Editing a helical minibinder against a bacterial nucleotidyltransferase

The target is a nucleotidyltransferase from the Terrabacteria group. Its site combines a largely hydrophobic helical surface, loops rich in aromatic residues, and strands carrying acidic side chains. The binder is a 78-residue miniprotein with three helices.

Target sequence: MDLAHQLFAQLQELPQVEAIALGGSRASGLHDARSDYDVYLYCTAPIDEEVRRTLLARYCTVMEIGNHYWEYEDNCTFRDGVDLDLLHRDLDGFAADVRRVVEGHEASLGYTTCMWHNLRTCKVVFDRHSRLEALQRRFDVPYPDALRDAIIHANMPLLHGALPAYDAQIHKAASRGDLVSVNHRVAAFLGLYAKRCVSNLS

Starting binder: GIEEELMELLENFVKEMKEKAKEKGQAEKFDKFAKRALKKFRKYLKEEKEENDDEDLNSIMAMSALLIMMKELQKFFQ

The predicted pose of the binder on its target:
């Protein structure tokens, strides 16, 4: 049993761990032995950081425990050199978030459907009460037209604010499904916006 | 495609911000922060594109996500 599966065996003994799933290339089967582990830990309650540190120390040479730069995660390297990201999710909160997107058509700024995609495509390693598999089945549905429309509506004002010279072109192209024709100009203006952001740092 | 241009843009933005972080003695801390940001952006860009084949929808999401990511990276200096 490799280091990752030994770790999973220990994690699933914790009563608050409801499911463990793999993402990325290891979920799709397009991985090799050196591919990163992207591991999603679905819990009913938080796991104490010292408990996680103790478990991870048995398998990892590098550990950064309890990061929330983007998601709540532990960023580690197994002692064989393979990288591990262990992402912590409250199962009920995750289910509610996916439901708001898929059934409630709630858009976010930027990316909206990443959690839904991750749920649908993850490889389930452990599922104490089959709750993660049940969520996969519930949300295995076609992409809603109303969700598409909500995403456009929510995100176009952000693009208008950043790219006023292209405001009318972006709106017109999006309403006609023709944004590809202006994409290089939009990319060029995003580059100028980025340089302004750098120059304004103090 | 647009996705590659946006990824290159973000990578160049991070490179320039790392130079600013170096001037403030924070290059290593910024590098850790930024590597995770680049990984997340690349991952989400792929995931949204795999979820649907609407190129205009994907472009809107990717451009919006880039703007948001640049704003989040700037928070390092706050």
């Amino acid at each position: 049993m490799d280091l990752a599966h030994q770790l999973f065996a220990q994690l699933q003994e914790l009563p608050q761990v409801e499911a463990i799933a793999l993402g990325g290339s290891r979920a799709s089967g397009l991985h090799d032995a050196r591919s990163d582990y992207d591991v999603y830990l679905y819990c009913t309650a938080p796991i104490d950081e010292e408990v996680r540190r103790t478990l991870l120390a048995r398998y990892c040479t590098v550990m950064e425990i309890g990061n929330h730069y983007w998601e709540y995660e532990d960023n580690c390297t197994f002692r064989d050199g393979v990288d591990l990201d262990l992402l912590h999710r409250d199962l009920d909160g995750f289910a509610a978030d996916v439901r708001r997107v898929v059934e409630g058509h709630e858009a976010s700024l930027g990316y909206t459907t990443c959690m839904w995609h991750n749920l649908r495509t993850c490889k389930v390693v452990f599922d104490r009460h089959s709750r993660l598999e049940a969520l996969q089945r519930r949300f295995d549905v076609p992409y809603p037209d109303a969700l598409r429309d909500a995403i456009i509506h929510a995100n176009m004002p952000l693009l208008h604010g950043a790219l006023p010279a292209y405001d009318a072109q972006i709106h017109k192209a999006a309403s006609r499904g023709d944004l590809v024709s202006v994409n290089h100009r939009v990319a060029a203006f995003l580059g100028l916006y980025a340089k302004r952001c750098v120059s304004n740092l103090s | 495609g647009i996705e590659e241009e946006l990824m290159e843009l973000l990578e160049n933005f991070v490179k320039e911000m790392k130079e600013k972080a170096k001037e403030k003695g924070q290059a290593e801390k910024f590098d850790k922060f930024a590597k995770r940001a680049l990984k997340k952006f690349r991952k989400y860009l792929k995931e949204e594109k795999e979820e649907n084949d609407d190129e205009d929808l994907n472009s809107i999401m990717a451009m919006s996500a880039l703007l948001i990511m640049m704003k989040e990276l700037q928070k390092f200096f706050q």

All structures and binding effects here are computed estimates that still need experimental confirmation. Each mutant is built on, and compared with, the best design so far, which I call the template. Edited residues always belong to the binder, and the partners they touch belong to the target.

We begin on helix 3 with S64F and Q74F. S64 hydrogen bonds to the target's N155, and Q74 rests against C197. For this mutant, the predicted affinity declines. F64 spreads across N155, M156 and L159, while F74 adds L201. Phenylalanine cannot make the serine's hydrogen bond, and the extra greasy contact may not repay that loss.

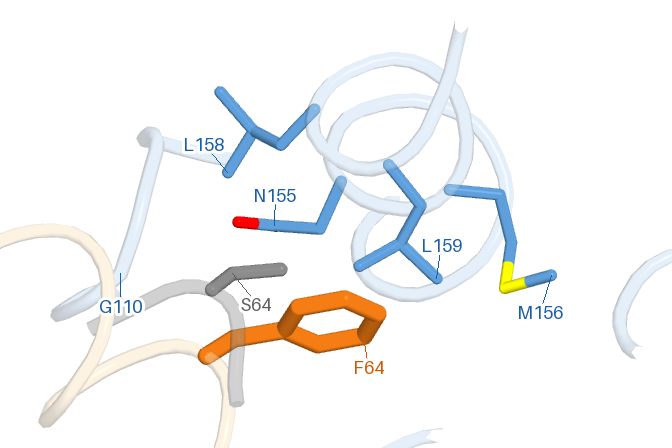
S64F near the target's N155, M156 and L159, with the old side chain gray, the new one orange and target residues blue. Throughout, dashed lines are the polar contacts of just the one model drawn; the text counts only contacts that most of the models share.

Next, K24Y on helix 1 comes with S64Q. K24 only grazes the target's S202, and S64 has its bond to N155. By the model's reckoning, this is a much weaker binder than the template. Y24 remains marginal, while Q64 leaves N155 for L109, G110 and L158. Glutamine can hydrogen bond, but it is probably too long to do so from here, leaving its amide in nonpolar company.

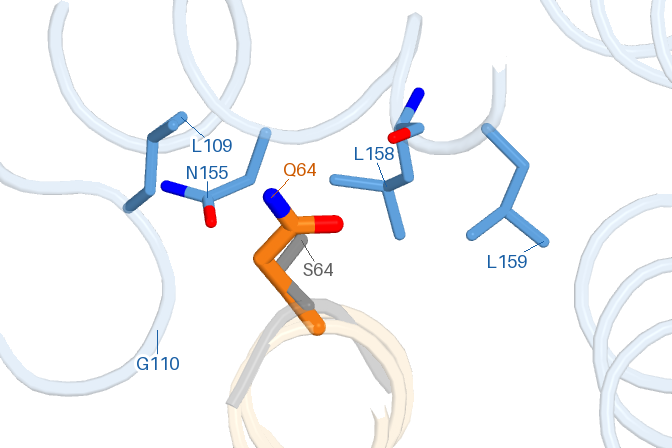
S64Q with the target's L109, G110, N155 and L158.

I2F and N52T change a helix 1 residue touching the target's N183 and a loop residue touching Y143. The prediction is that they leave binding about where it was. Both keep their partners, and F2 also reaches A187. These peripheral positions seem to tolerate some change in shape.

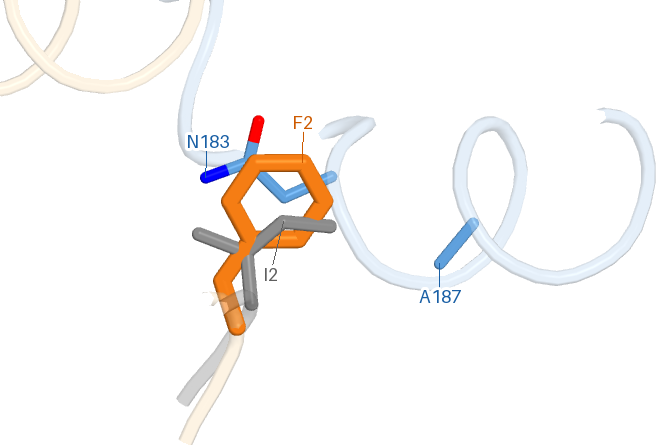
I2F beside the target's N183 and A187.

I60W and I68L both fall on helix 3, where I60 lies against the target's I152 and M156, and I68 against L109 and L158. Against the template, the pair is predicted to make a far poorer binder. L68 keeps the same neighbors, but W60 gives up I152 and extends to L159 and V182. I suspect the indole is too bulky, although the altered branching at 68 could also contribute.

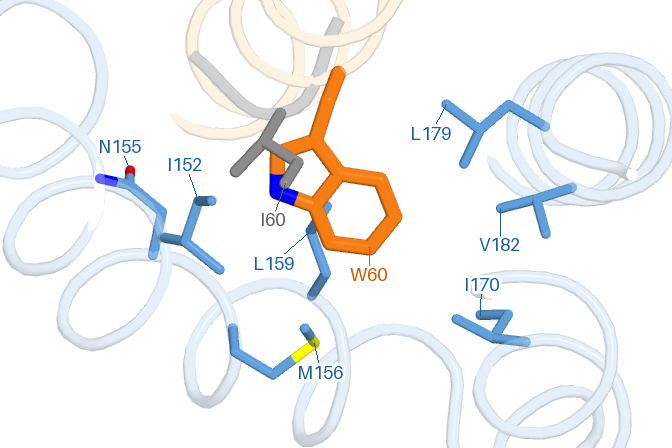
I60W among the target's I152, M156, L159 and V182.

Now take E19K and F77L. E19, on helix 1, has no lasting contact with the target, and F77, at the end of helix 3, leans on L201. The computed affinity improves, and this mutant becomes the template. Neither new side chain touches the target consistently, so the contacts do not explain the gain. The charge reversal might suit the binder's acidic first helix, but that is a guess.

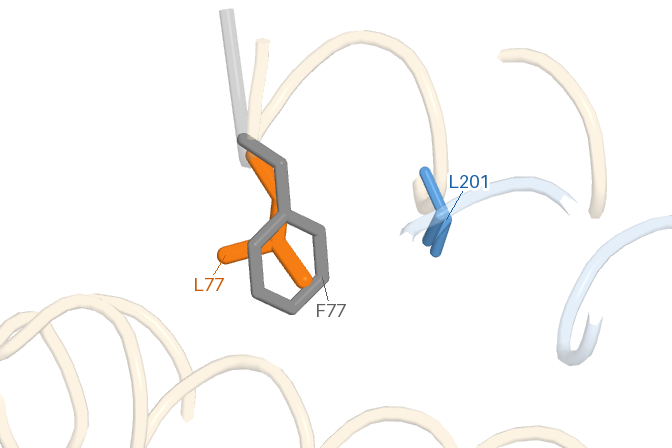
F77L and the target's L201.

On this background come E16I and L57Y. E16, on helix 1, touches the target's V198, while L57, early in helix 3, sits among Y143, R148 and I151. The model makes this a weaker binder than the template. Y57 keeps those neighbors and adds I152 and a hydrogen bond to Y143, whereas I16 loses hold of V198. Either that loss or crowding by the tyrosine could outweigh the new contacts.

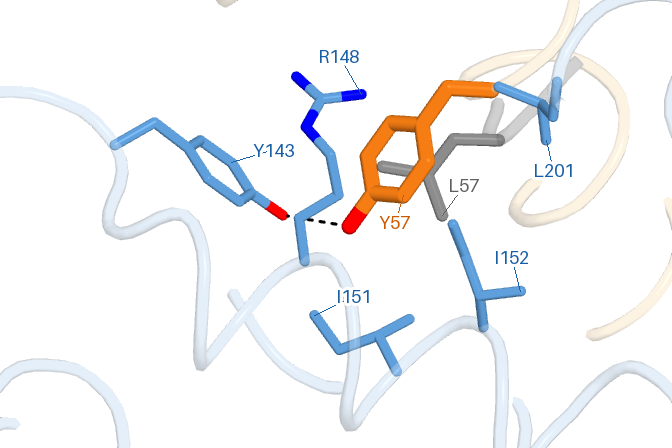
L57Y with the target's Y143, R148, I151 and I152.

K40Y and Y44F take us to helix 2, where K40 lies on the target's W70, and Y44 on Y111 and C114. The predicted effect is reduced binding. Both replacements keep that packing, and the new tyrosine hydrogen bonds to E73. Removing a positive charge near the target's E71 and E73 is a plausible cost, though the missing hydroxyl at 44 may matter too.

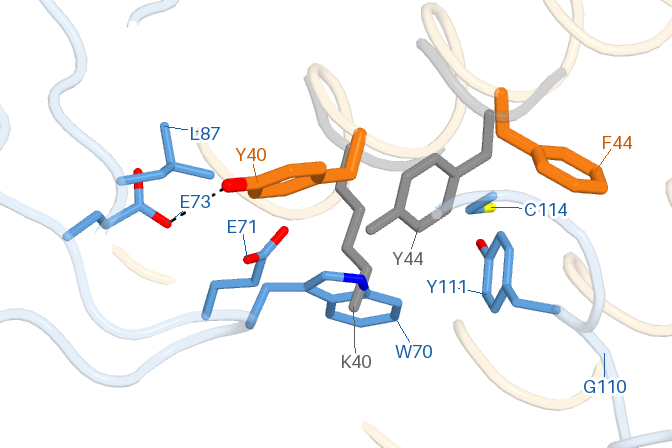
K40Y and Y44F with the target's W70, E71, E73, Y111 and C114.

A37R is combined with L67Y. A37, on helix 2, touches the target's W70, and L67, on helix 3, nestles among L158, A162, L190 and Y193. These edits are predicted to leave a much poorer binder than the template. R37 stays on W70 and hydrogen bonds to the backbone of Y69, and Y67 keeps the leucine's neighbors. The contacts alone give little explanation, but a polar-tipped ring may fit that hydrophobic pocket badly, and arginine needs much more room than alanine.

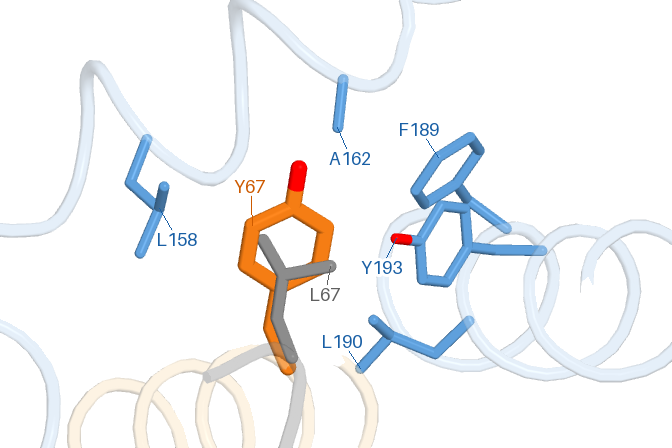
L67Y among the target's L158, A162, L190 and Y193.

K40E and Q74E introduce acids where K40 meets the target's W70, and Q74 meets C197 and L201. For this mutant, the modelled affinity declines. Both glutamates keep those partners, so charge is the likelier explanation. E40 brings a negative charge near the target's E71 and E73, where I would expect repulsion.

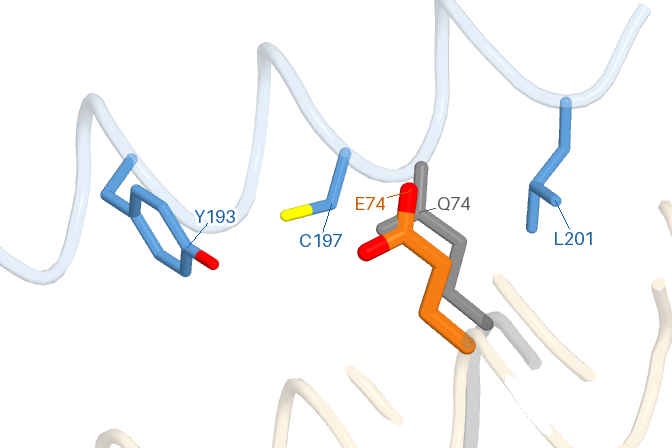
Q74E beside the target's Y193, C197 and L201.

Q74E returns with R36F. Q74 again starts against C197 and L201, while R36, on helix 2, touches the target's Y69 and N75 and forms a salt bridge with D85. By the model's reckoning, this binder is about as good as the template. E74 keeps only C197, and F36 trades the salt bridge for added packing on N67 and W70, perhaps an even exchange. This points toward K40E as the previous mutant's problem, unless F36 is masking a cost at 74.

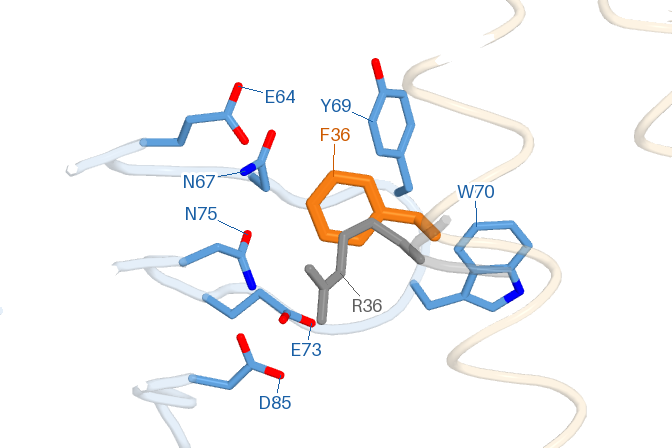
R36F with the target's N67, Y69, W70, N75 and D85.

F33I and E51A shrink side chains on helix 2. F33 lies against the target's Y69 and W70. E51 touches W116 and Y143, hydrogen bonds to H117 and pairs with R120. The prediction is essentially no change in binding. I33 keeps both aromatic partners and gains a backbone hydrogen bond to W70, while A51 retains only a contact with H117. The glutamate's polar bonds may be worth little in competition with water, or the edits may offset each other.

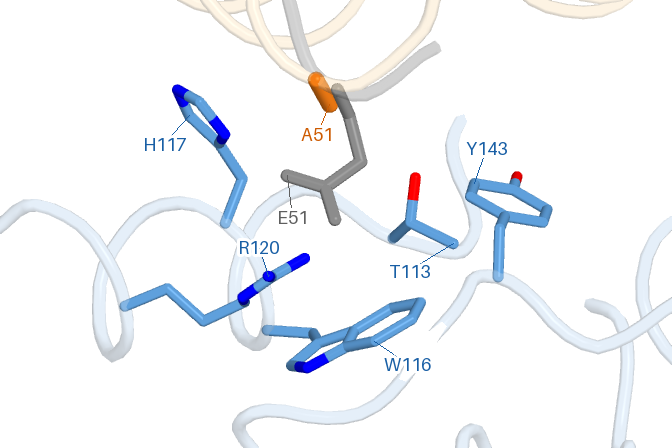
E51A near the target's W116, H117, R120 and Y143.

M61Q and A65L sit a turn apart on helix 3. M61 touches the target's I151, and A65 lies against G110 and Y111. Against the template, they are predicted to make a better binder, so both are carried forward. Q61 keeps I151, adds Y111 and hydrogen bonds to the backbone of T112, while L65 rests on G110 alone. The binder's E51 also gains hydrogen bonds to the target's Y111 and T113. An amide suits a loop with available backbone groups, and leucine may fill space beside the glycine, but their contributions cannot be separated.

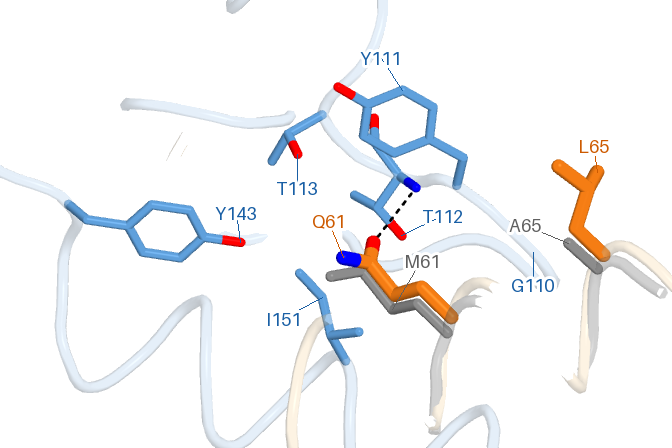
M61Q and A65L with the target's G110, Y111, T112 and I151.

N12D and K32R follow. N12, on helix 1, has no regular partner, and K32, on helix 2, touches the target's Y69. The predicted affinity holds steady. D12 stays uninvolved, while R32 exchanges Y69 for a salt bridge with E64. Trading one contact for another at the rim probably gains little.

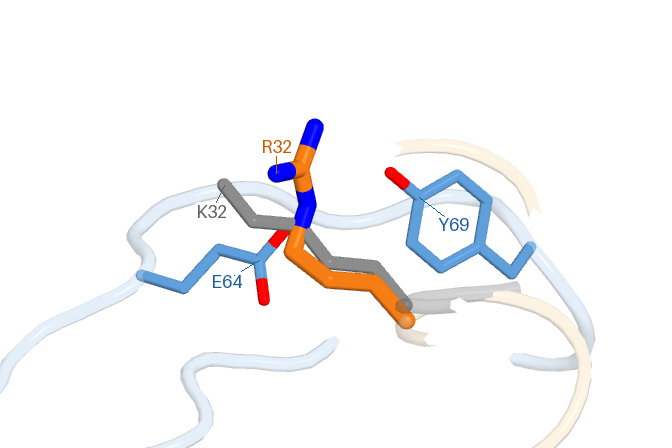
K32R with the target's E64 and Y69.

K40I is paired with L67K. In this template, K40 lies on the target's W70 and forms a salt bridge with E71, and L67 is surrounded by L158, L159, A162, L190 and Y193. The model rates this a far weaker binder. I40 keeps W70 but loses the salt bridge. K67 hydrogen bonds to the backbone of L158, yet lets go of L159, A162 and Y193. Burying a charge in that pocket is probably costly, and the lost ion pair may add to it.

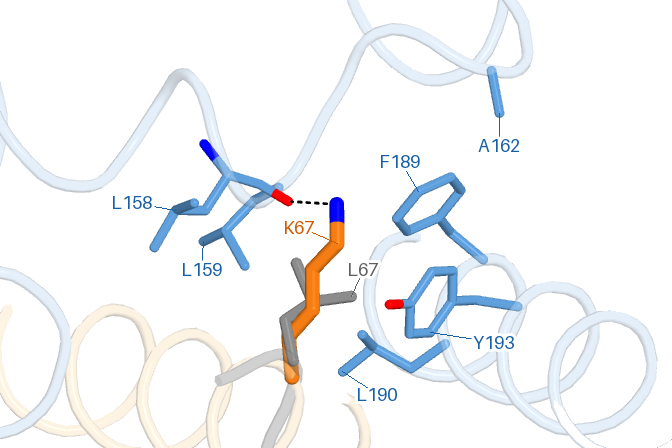
L67K among the target's L158, L159, A162, L190 and Y193.

S64Y and E72D change helix 3, where S64 bonds to the target's N155 and E72 rests on W70. The predicted effect is a large reduction in binding. D72 hydrogen bonds to W70, while Y64 leaves N155 for L109, G110, L158 and L159. Each larger residue tried at 64 loses the bond to N155, suggesting that serine has the size and reach this spot needs, though none was tested alone.

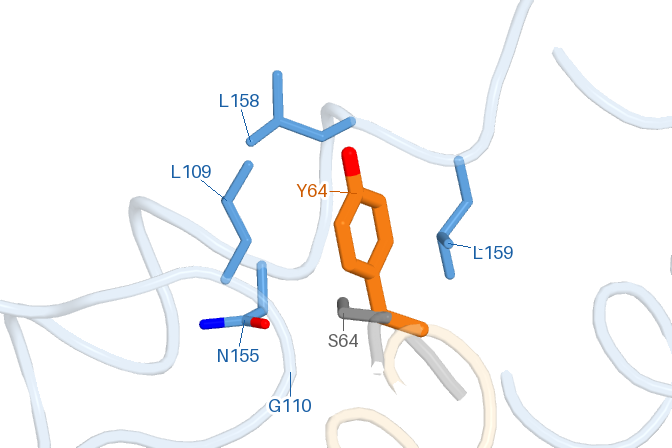
S64Y with the target's L109, G110, N155, L158 and L159.

The best design overall carries E19K, F77L, M61Q and A65L. It is predicted to bind better than the start, and its interface is modelled with confidence.

Final binder: GIEEELMELLENFVKEMKKKAKEKGQAEKFDKFAKRALKKFRKYLKEEKEENDDEDLNSIQAMSLLLIMMKELQKFLQ

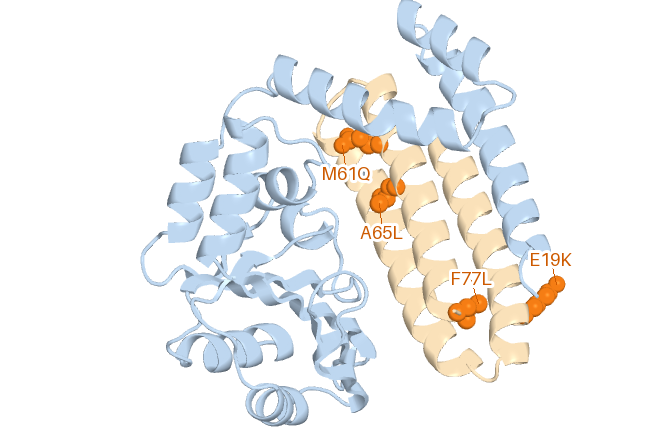
The final complex, with the target pale blue, the binder pale orange and side chains that differ from the start shown as orange spheres.

What the predictions favor against this target is a closely fitted helix 3, bearing in mind that every edit was judged with a partner. That means moderately sized aliphatic side chains at binder positions 57, 60, 67 and 68 against the target's hydrophobic surface, and a small serine at 64 to bond with N155. Glutamine at 61 and leucine at 65 are favored together against the target's loop from G110 to T112. On helix 2, the predictions favor keeping lysine at 40 near the target's W70 and E71, with alanine at 37 and tyrosine at 44. They also favor the pairing of lysine at 19 and leucine at 77, for reasons the interface does not reveal.

Binder positions 2, 12, 32, 33, 36, 51 and 52 appear more forgiving. The predictions argue against large rings at 57 or 60, bulkier residues at 64, a polar or charged group at 67, and removing the positive charge at 40. Here, added contacts often come with no predicted gain, and fit and chemistry seem to count for more.